The surface that the binder covered on its target, an NYN domain protein from Mycobacteriaceae, was assembled from helices, strands and loops. It combined a stretch of aromatic and aliphatic side chains with charged residues, among them arginines, aspartates and a lysine. The binder was a helical miniprotein of 93 residues. Every structure and every effect on binding described here was predicted by computer, and none was measured.

Target sequence: MLRVLLVWDAPNLDMGLGAILGGRPSAENRPRFDALGRWLLERTAAYSADHADCLVEPEATVFTNIAPGSAEVVRPWVEALRNVGFAVFAKPKIDEDSDVDVDMLAHIELRSTEGLAGVLVASADGQAFREPLEIIAGDGVPVGVLGFREHASWALTSDILEFVDLEDIPGVFPEPCLGWV

Starting binder sequence: MSEDEKKIVVYLLFEEEDEEGEELLEERGVSTVEEKVELLEKIAEEVEDEEQKKLIKILRALVEAFGEDEDEMYTANSILYGFYHDVVDEFMQ

The predicted pose of the binder on its target:
Amino acid sequence: MLRVLLVWDAPNLDMGLGAILGGRPSAENRPRFDALGRWLLERTAAYSADHADCLVEPEATVFTNIAPGSAEVVRPWVEALRNVGFAVFAKPKIDEDSDVDVDMLAHIELRSTEGLAGVLVASADGQAFREPLEIIAGDGVPVGVLGFREHASWALTSDILEFVDLEDIPGVFPEPCLGWV
Amino acid sequence: MSEDEKKIVVYLLFEEEDEEGEELLEERGVSTVEEKVELLEKIAEEVEDEEQKKLIKILRALVEAFGEDEDEMYTANSILYGFYHDVVDEFMQ
């Protein structure tokens, strides 16, 4: 069995979206995760065609920070995401070095030992991700970067990383509202 | 769920989008995290619709966990909306 792995850096993408819009997004400018999930299923089905002798399955994990000591309190939220097929990595924010990029890379490495048909990383942090992702792609695993074109020069200039603009995924944003700024 | 309660829930999800929900909280004397949590618990007990009840219980958990930290609350609420947008959009009609 191989996986198509999606890892989503929620704090990073929220900050990027806010920067594009000039403030916190309204309801209709927030990403719809059910549409993202449907897109991931379609992408995984395409990879299954490339691996005819192997089962290919999706895995999606949302990475975010939580307040220290809040893990039990947010359990209903974590369970709700799991019920719709999204794992949650909830890291306590203890200091400025509590970002999730190291945890995302560690998760990708763990899953690579089990077999990857593809890796999809939702982040604008080229300093954290470009080199590790290009190594994986150089080993023959398709790697895509999901994000906003405005912040994606590091992925767009790479010879071996694919870039997927979130605004181009059907249903993630109900209107092209990000172009209004 | 009453129309007033819908406005309160939308305000707690977005704050900047529903001044009417803010006014309703002020009228009820609800200002602290603990008071908001207690209000959401009462609303969840009254609601019969399973999807609405799930949303309100999750929002109550997020308010308890992040009600004093706007950045983490915003991110968690954005994710919650991303899965429950159909239910929330009906509240804003």

The binder made most of its contacts through its fourth and fifth helices. Helix 4 lay against target Val73, Val74, Pro76 and Trp77, while helix 5 ran from target Lys93 and Arg24 past Asp14 and Arg30 to Phe33 and Asp34. Each variant was made by changing the template, meaning the best design so far, and was compared with it.

With p.Phe66Tyr installed, the binder was predicted to be about equivalent to the starting design. Binder Phe66, in helix 4, had rested against target Ile66, Ala67 and Val74. Tyrosine kept the contact with Ile66, gave up the others and formed a hydrogen bond to the backbone of target Asn65. The polar gain may have offset the lost packing, and the template stayed as it was.

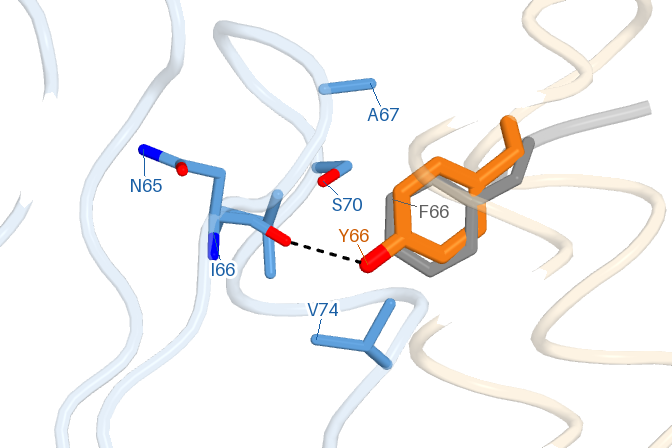
The p.Phe66Tyr change is shown with the old side chain in gray, the new one in orange and target Asn65, Ile66, Ala67, Ser70 and Val74 in blue. Only one of the repeated predictions is pictured each time, with dashes for its possible hydrogen bonds; a bond that most other predictions lack is treated as absent in the text.

It was p.Phe14Trp with p.Leu62Trp that came next, and the variant was predicted to bind far more loosely than the template. Binder Phe14, in helix 1, had touched target Ala27 and Arg30, and binder Leu62, in helix 4, had leaned on target Trp77. The variant could not be placed reliably on the target, so its contacts were unknown. The bulky indole rings may have lacked room, but neither change could be blamed individually.

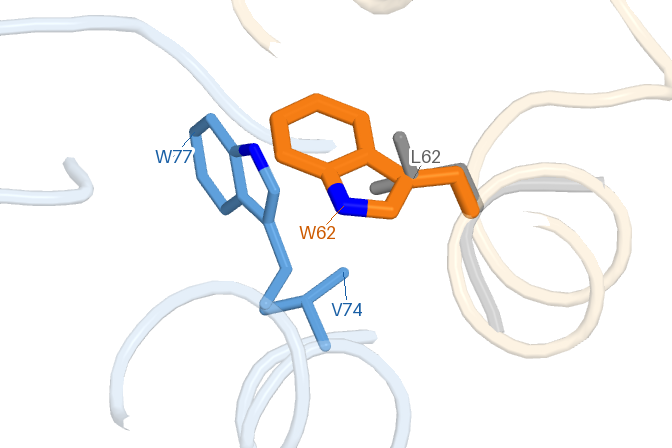
The p.Leu62Trp change is shown near target Val74 and Trp77, with the variant superimposed on the earlier design's pose.

For p.Glu72Leu, predicted affinity improved greatly. Binder Glu72, in helix 5, had lain against target Asn65 and Lys93 and formed a salt bridge with the lysine. Leucine still touched both and also reached target Ile66 and Ala67. Binder Asp69 took over the salt bridge to Lys93, while binder Ala61 lost touch with target Pro76. The likely lesson was that this partly nonpolar site suited a hydrocarbon side chain, especially when a neighbour could pair with the lysine. This variant became the template.

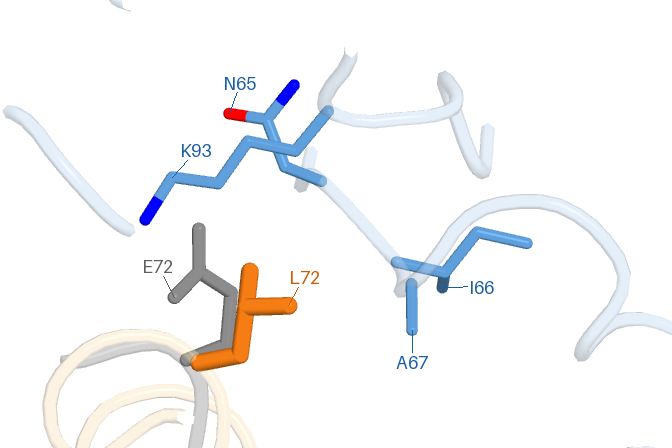
The p.Glu72Leu change is shown with target Asn65, Ile66, Ala67 and Lys93.

With p.Ile58Val in place, the binder was expected to perform about as well as its template. In that template, binder Ile58 of helix 4 sat against target Pro76 and Trp77. Valine, likewise β-branched but one carbon smaller, held both contacts, and binder Ala61 returned to Pro76. The extra carbon seemed dispensable, but the template kept isoleucine.

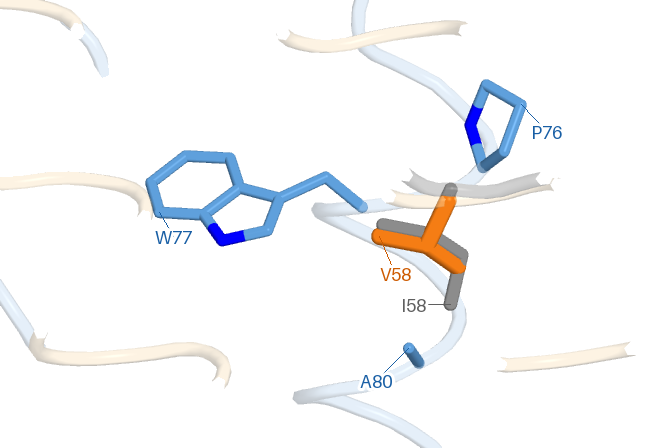
The p.Ile58Val change is shown with target Pro76, Trp77 and Ala80.

When p.Phe66Val was evaluated, the result was a far looser binder than the template in the prediction. Valine reached target Ile66 but not Ala67 or Val74, which the phenyl ring had covered. Binder Leu72 also lost target Ala67 and binder Ala76 lost target Trp77, although binder Ala61 regained target Pro76. A short side chain apparently left this patch underfilled and unsettled the packing nearby.

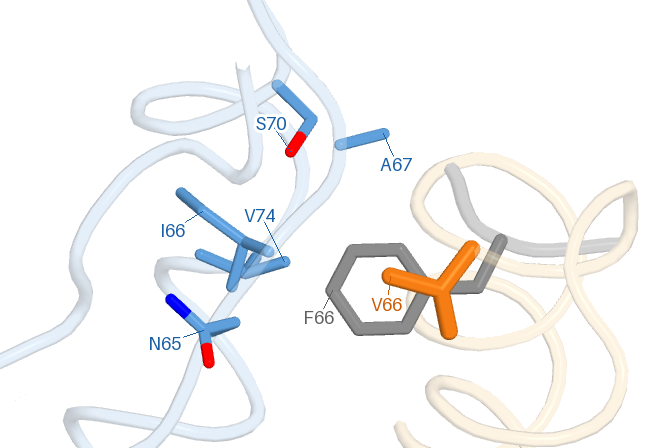
The p.Phe66Val change is shown with target Asn65, Ile66, Ala67, Ser70 and Val74.

For p.Glu16Trp together with p.His85Phe, computed affinity worsened. Binder Glu16, in a loop, had only grazed target Arg24, whereas tryptophan lay against it. In helix 5, phenylalanine kept the packing of binder His85 on target Arg32 and Asp34 but could not reproduce its hydrogen bond to Asp34. Leaving that carboxylate beside a nonpolar ring was a plausible cost, though the changes were never separated.

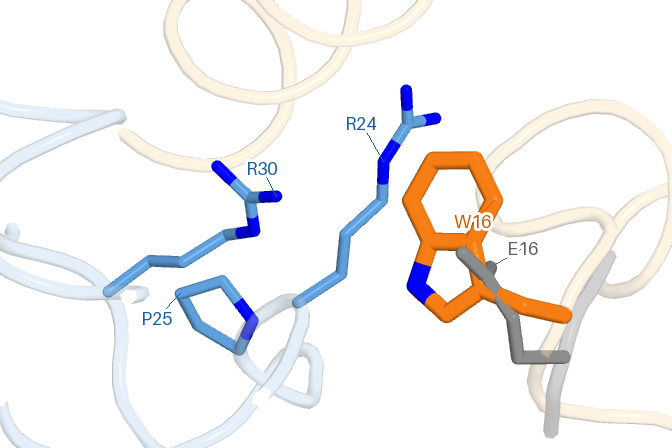
The p.Glu16Trp change is shown with target Arg24, Pro25 and Arg30.

Carrying p.Tyr74Glu, the binder was predicted to prove roughly equivalent. Binder Tyr74, in helix 5, had spread across target Asp14, Arg24, Pro25 and Arg30. Glutamate formed salt bridges with both arginines, but lost Pro25 and brought its negative charge close to Asp14. Binder Thr75 lost its hydrogen bond to Asp14, and binder Glu70 replaced Asp71 as a partner of Arg24. Attraction and repulsion may have roughly cancelled, and tyrosine was retained.

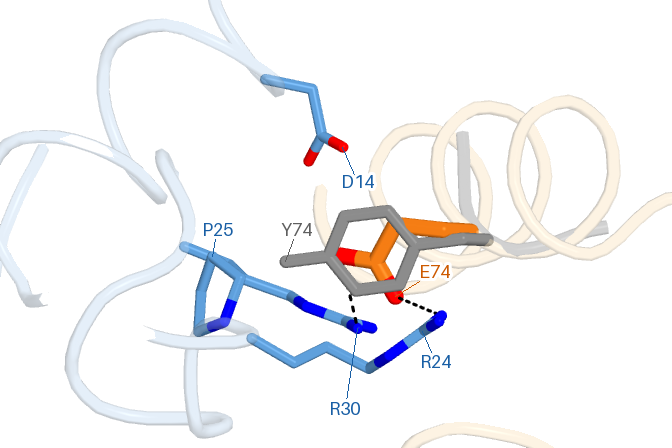
The p.Tyr74Glu change is shown with target Asp14, Arg24, Pro25 and Arg30.

Evaluation of p.Ser78Trp with p.Phe83Trp gave a binder modelled as far looser than the template. Both positions lay in helix 5. Binder Ser78 had touched target Arg30, and tryptophan there extended to Leu13, Asp14 and Pro31 as well. Binder Phe83 had nestled among target Phe33, Leu81, Val84 and Phe86, of which tryptophan retained only Val84. Binder Ile79 meanwhile traded target Val62 for Phe33. Withdrawal from the hydrophobic cluster could explain the loss, but so could crowding at position 78.

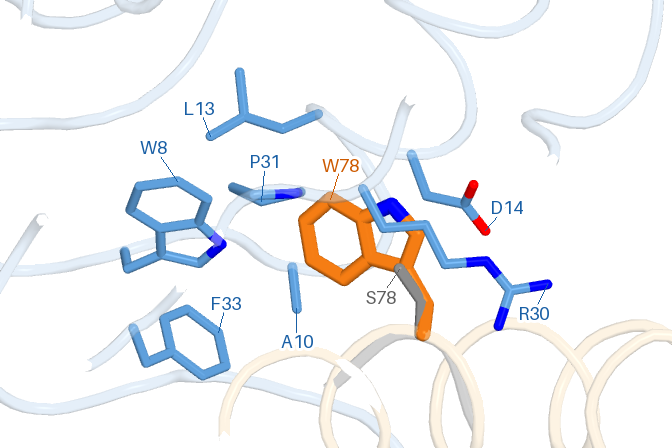
The p.Ser78Trp change is shown with target Trp8, Ala10, Leu13, Asp14, Arg30, Pro31 and Phe33.

For p.Ile58Tyr combined with p.Gly82Met, predicted affinity fell sharply. Binder Ile58 had contacted target Pro76 and Trp77, and binder Gly82, in helix 5, had made a backbone-to-backbone hydrogen bond with target Phe33. No trustworthy arrangement of the complex emerged. Glycine lets backbones approach closely, so methionine may have obstructed that approach, although the larger ring at position 58 could also have been responsible.

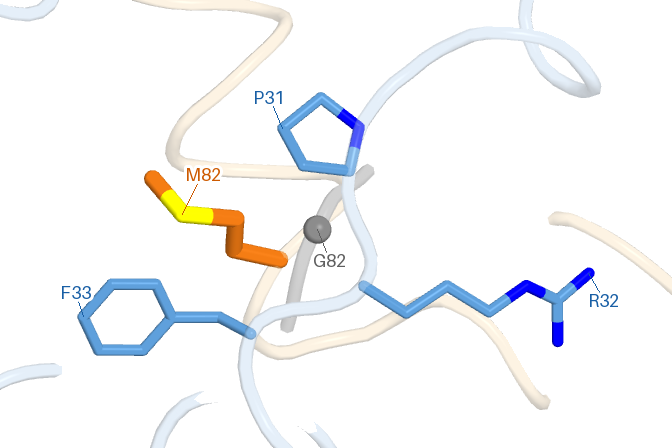
The p.Gly82Met change is shown with target Pro31, Arg32 and Phe33.

With p.Leu62Phe installed, the binder was predicted to be inferior. Phenylalanine touched target Trp77 just as leucine had, but the surroundings shifted. Binder Ile58 lost target Pro76, binder Ala76 lost target Trp77, and binder Ile79 lost target Leu81. A new salt bridge from binder Glu70 to target Arg24 evidently did not compensate. The larger ring may have held its neighbours off the surface, which would also fit the earlier variant containing tryptophan here.

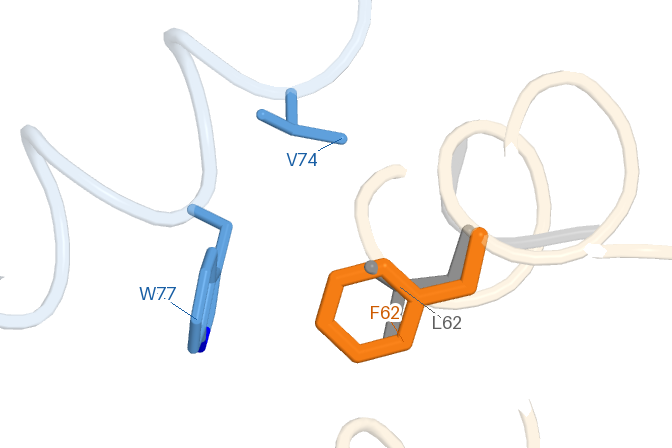
The p.Leu62Phe change is shown with target Val74 and Trp77.

It was p.Phe66Tyr that was evaluated again, now on the Leu72 template, and the variant was predicted to bind far more loosely. Tyrosine preserved the ring's contacts with target Ile66, Ala67 and Val74, without the hydrogen bond to Asn65 seen before. Binder Ala76 gained a backbone hydrogen bond to target Trp77, and binder Ile79 lost target Val62. These shifts did not readily explain so large a drop, though an unpaired hydroxyl near Leu72 might have been costly. A change that was neutral on one template thus did not stay neutral on another.

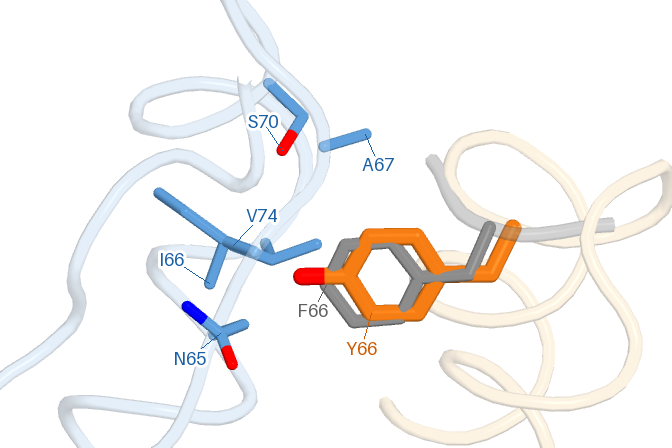
The p.Phe66Tyr change is shown on the Leu72 template with target Asn65, Ile66, Ala67, Ser70 and Val74.

For p.Tyr81Phe, computed affinity was essentially maintained. Binder Tyr81, in helix 5, had lain along target Ala27, Arg30 and Arg32 and was hydrogen-bonded to Arg32. Phenylalanine kept all the packing without that bond. The hydroxyl therefore seemed to add little, as is common where water can substitute for a partner. The template was unchanged.

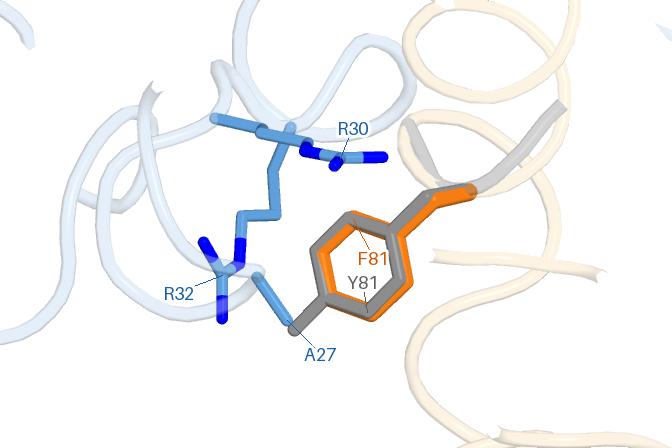
The p.Tyr81Phe change is shown with target Ala27, Arg30 and Arg32.

Bearing p.Ile58Met, the binder was expected to prove inferior. Methionine stayed on target Trp77 but exchanged Pro76 for Ala80, and binder Ile79 picked up target Thr64. Since valine had been tolerated, a compact, branched side chain probably fitted beside Pro76 better than a long, flexible one.

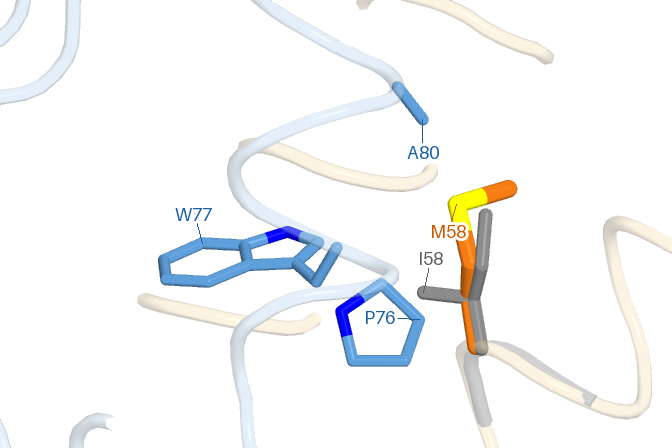
The p.Ile58Met change is shown with target Pro76, Trp77 and Ala80.

When p.Ile58Glu and p.Phe66Leu were evaluated together, the variant was modelled as a far looser binder than the template. One change put a charge where the binder had met target Pro76 and Trp77, and the other removed the ring that had covered target Ile66, Ala67 and Val74. The variant's position on the target was too uncertain for contacts to be read. Either change could have undermined the nonpolar face of helix 4.

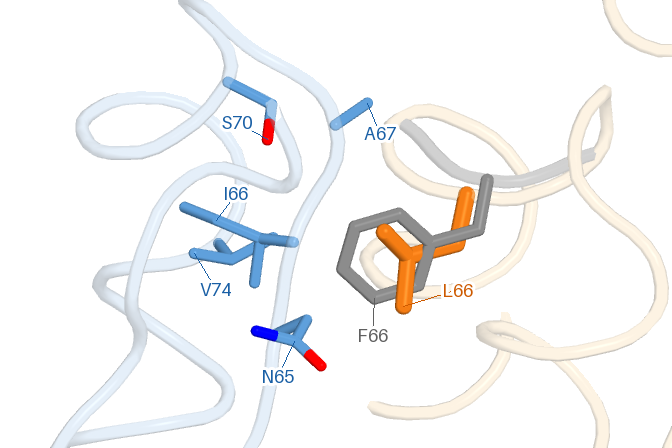
The p.Phe66Leu change is shown with target Asn65, Ile66, Ala67, Ser70 and Val74.

For p.Lys57Glu with p.Asn77Thr, predicted affinity improved. Binder position 57, in helix 4, had no persistent contact with the target before or after, and position 77, in helix 5, only brushed target Arg30 with either side chain. Binder Ala76 gained a backbone hydrogen bond to target Trp77, and binder Ile79 lost target Val62. The same shifts had accompanied the predicted drop for tyrosine at position 66, so the contacts did not explain the gain. Neither change could be credited alone, and both were carried into the new template.

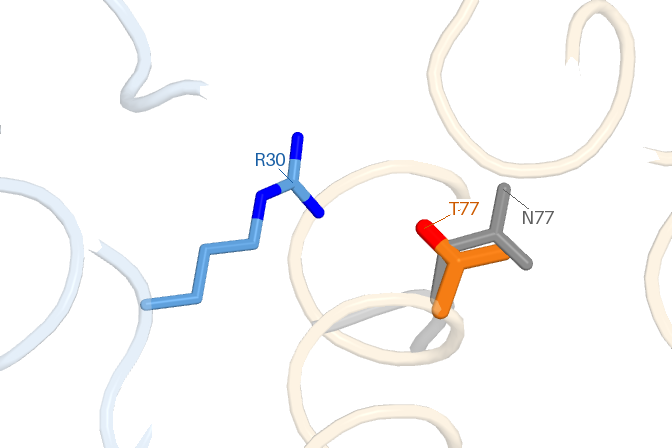
The p.Asn77Thr change is shown with target Arg30.

With p.Ser78Asp installed, the binder was predicted to be inferior to that template. Binder Ser78 had been hydrogen-bonded to target Arg30. Aspartate made a salt bridge there instead, but also pressed against the like-charged target Asp14. Binder Asp71 lost its salt bridge to target Arg24, and binder Ala76 lost its backbone hydrogen bond to target Trp77. Repulsion from Asp14 probably outweighed the new ion pair, and serine stayed.

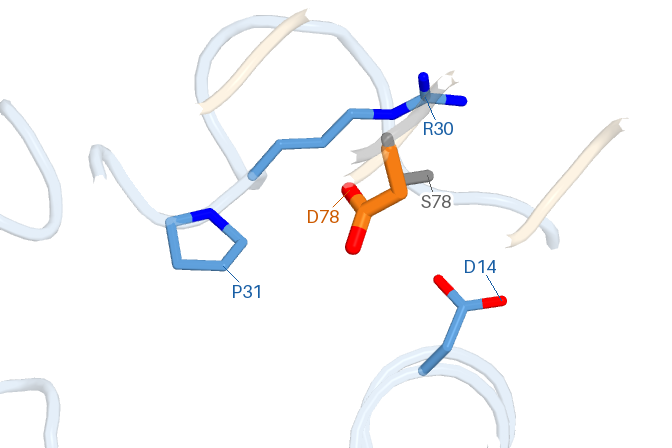
The p.Ser78Asp change is shown with target Asp14, Arg30 and Pro31.

The best design overall carried p.Lys57Glu, p.Glu72Leu and p.Asn77Thr. It was predicted to bind far better than the starting design, and its interface was modelled with confidence.

Final binder sequence: MSEDEKKIVVYLLFEEEDEEGEELLEERGVSTVEEKVELLEKIAEEVEDEEQKKLIEILRALVEAFGEDEDLMYTATSILYGFYHDVVDEFMQ

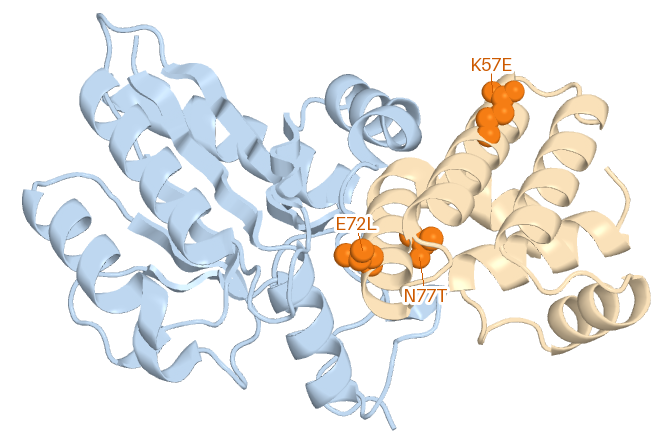
The whole final complex is shown with the target in pale blue, the binder in pale orange and the side chains that differ from the start as orange spheres.

Taken together, the predictions favored closely fitted nonpolar side chains over the target's hydrophobic surface. At binder position 72 they preferred leucine against target Asn65, Ile66 and Ala67, with binder Asp69 pairing with target Lys93. Beside it they favored phenylalanine at 66, where valine was costly and tyrosine became costly once Leu72 was present. Around target Pro76 and Trp77, they favored isoleucine or valine over methionine at binder position 58, and leucine over an aromatic ring at 62.

Along helix 5, the best model placed binder Ile79 and Phe83 in the hydrophobic cluster around target Trp8 and Leu81, Gly82 against the backbone of target Phe33, and His85 on target Asp34. Support for these was less direct, since position 79 was never varied and the others were changed only in pairs. Binder position 81 accepted either tyrosine or phenylalanine, and Glu57 and Thr77 were favored together for no evident reason. Near the target's arginines, the predictions favored small, neutral serine at 78 and accepted tyrosine or glutamate at 74. They argued against adding bulk where the fit was already close, and against introducing acids to pair with target Arg30 without allowing for the neighbouring Asp14.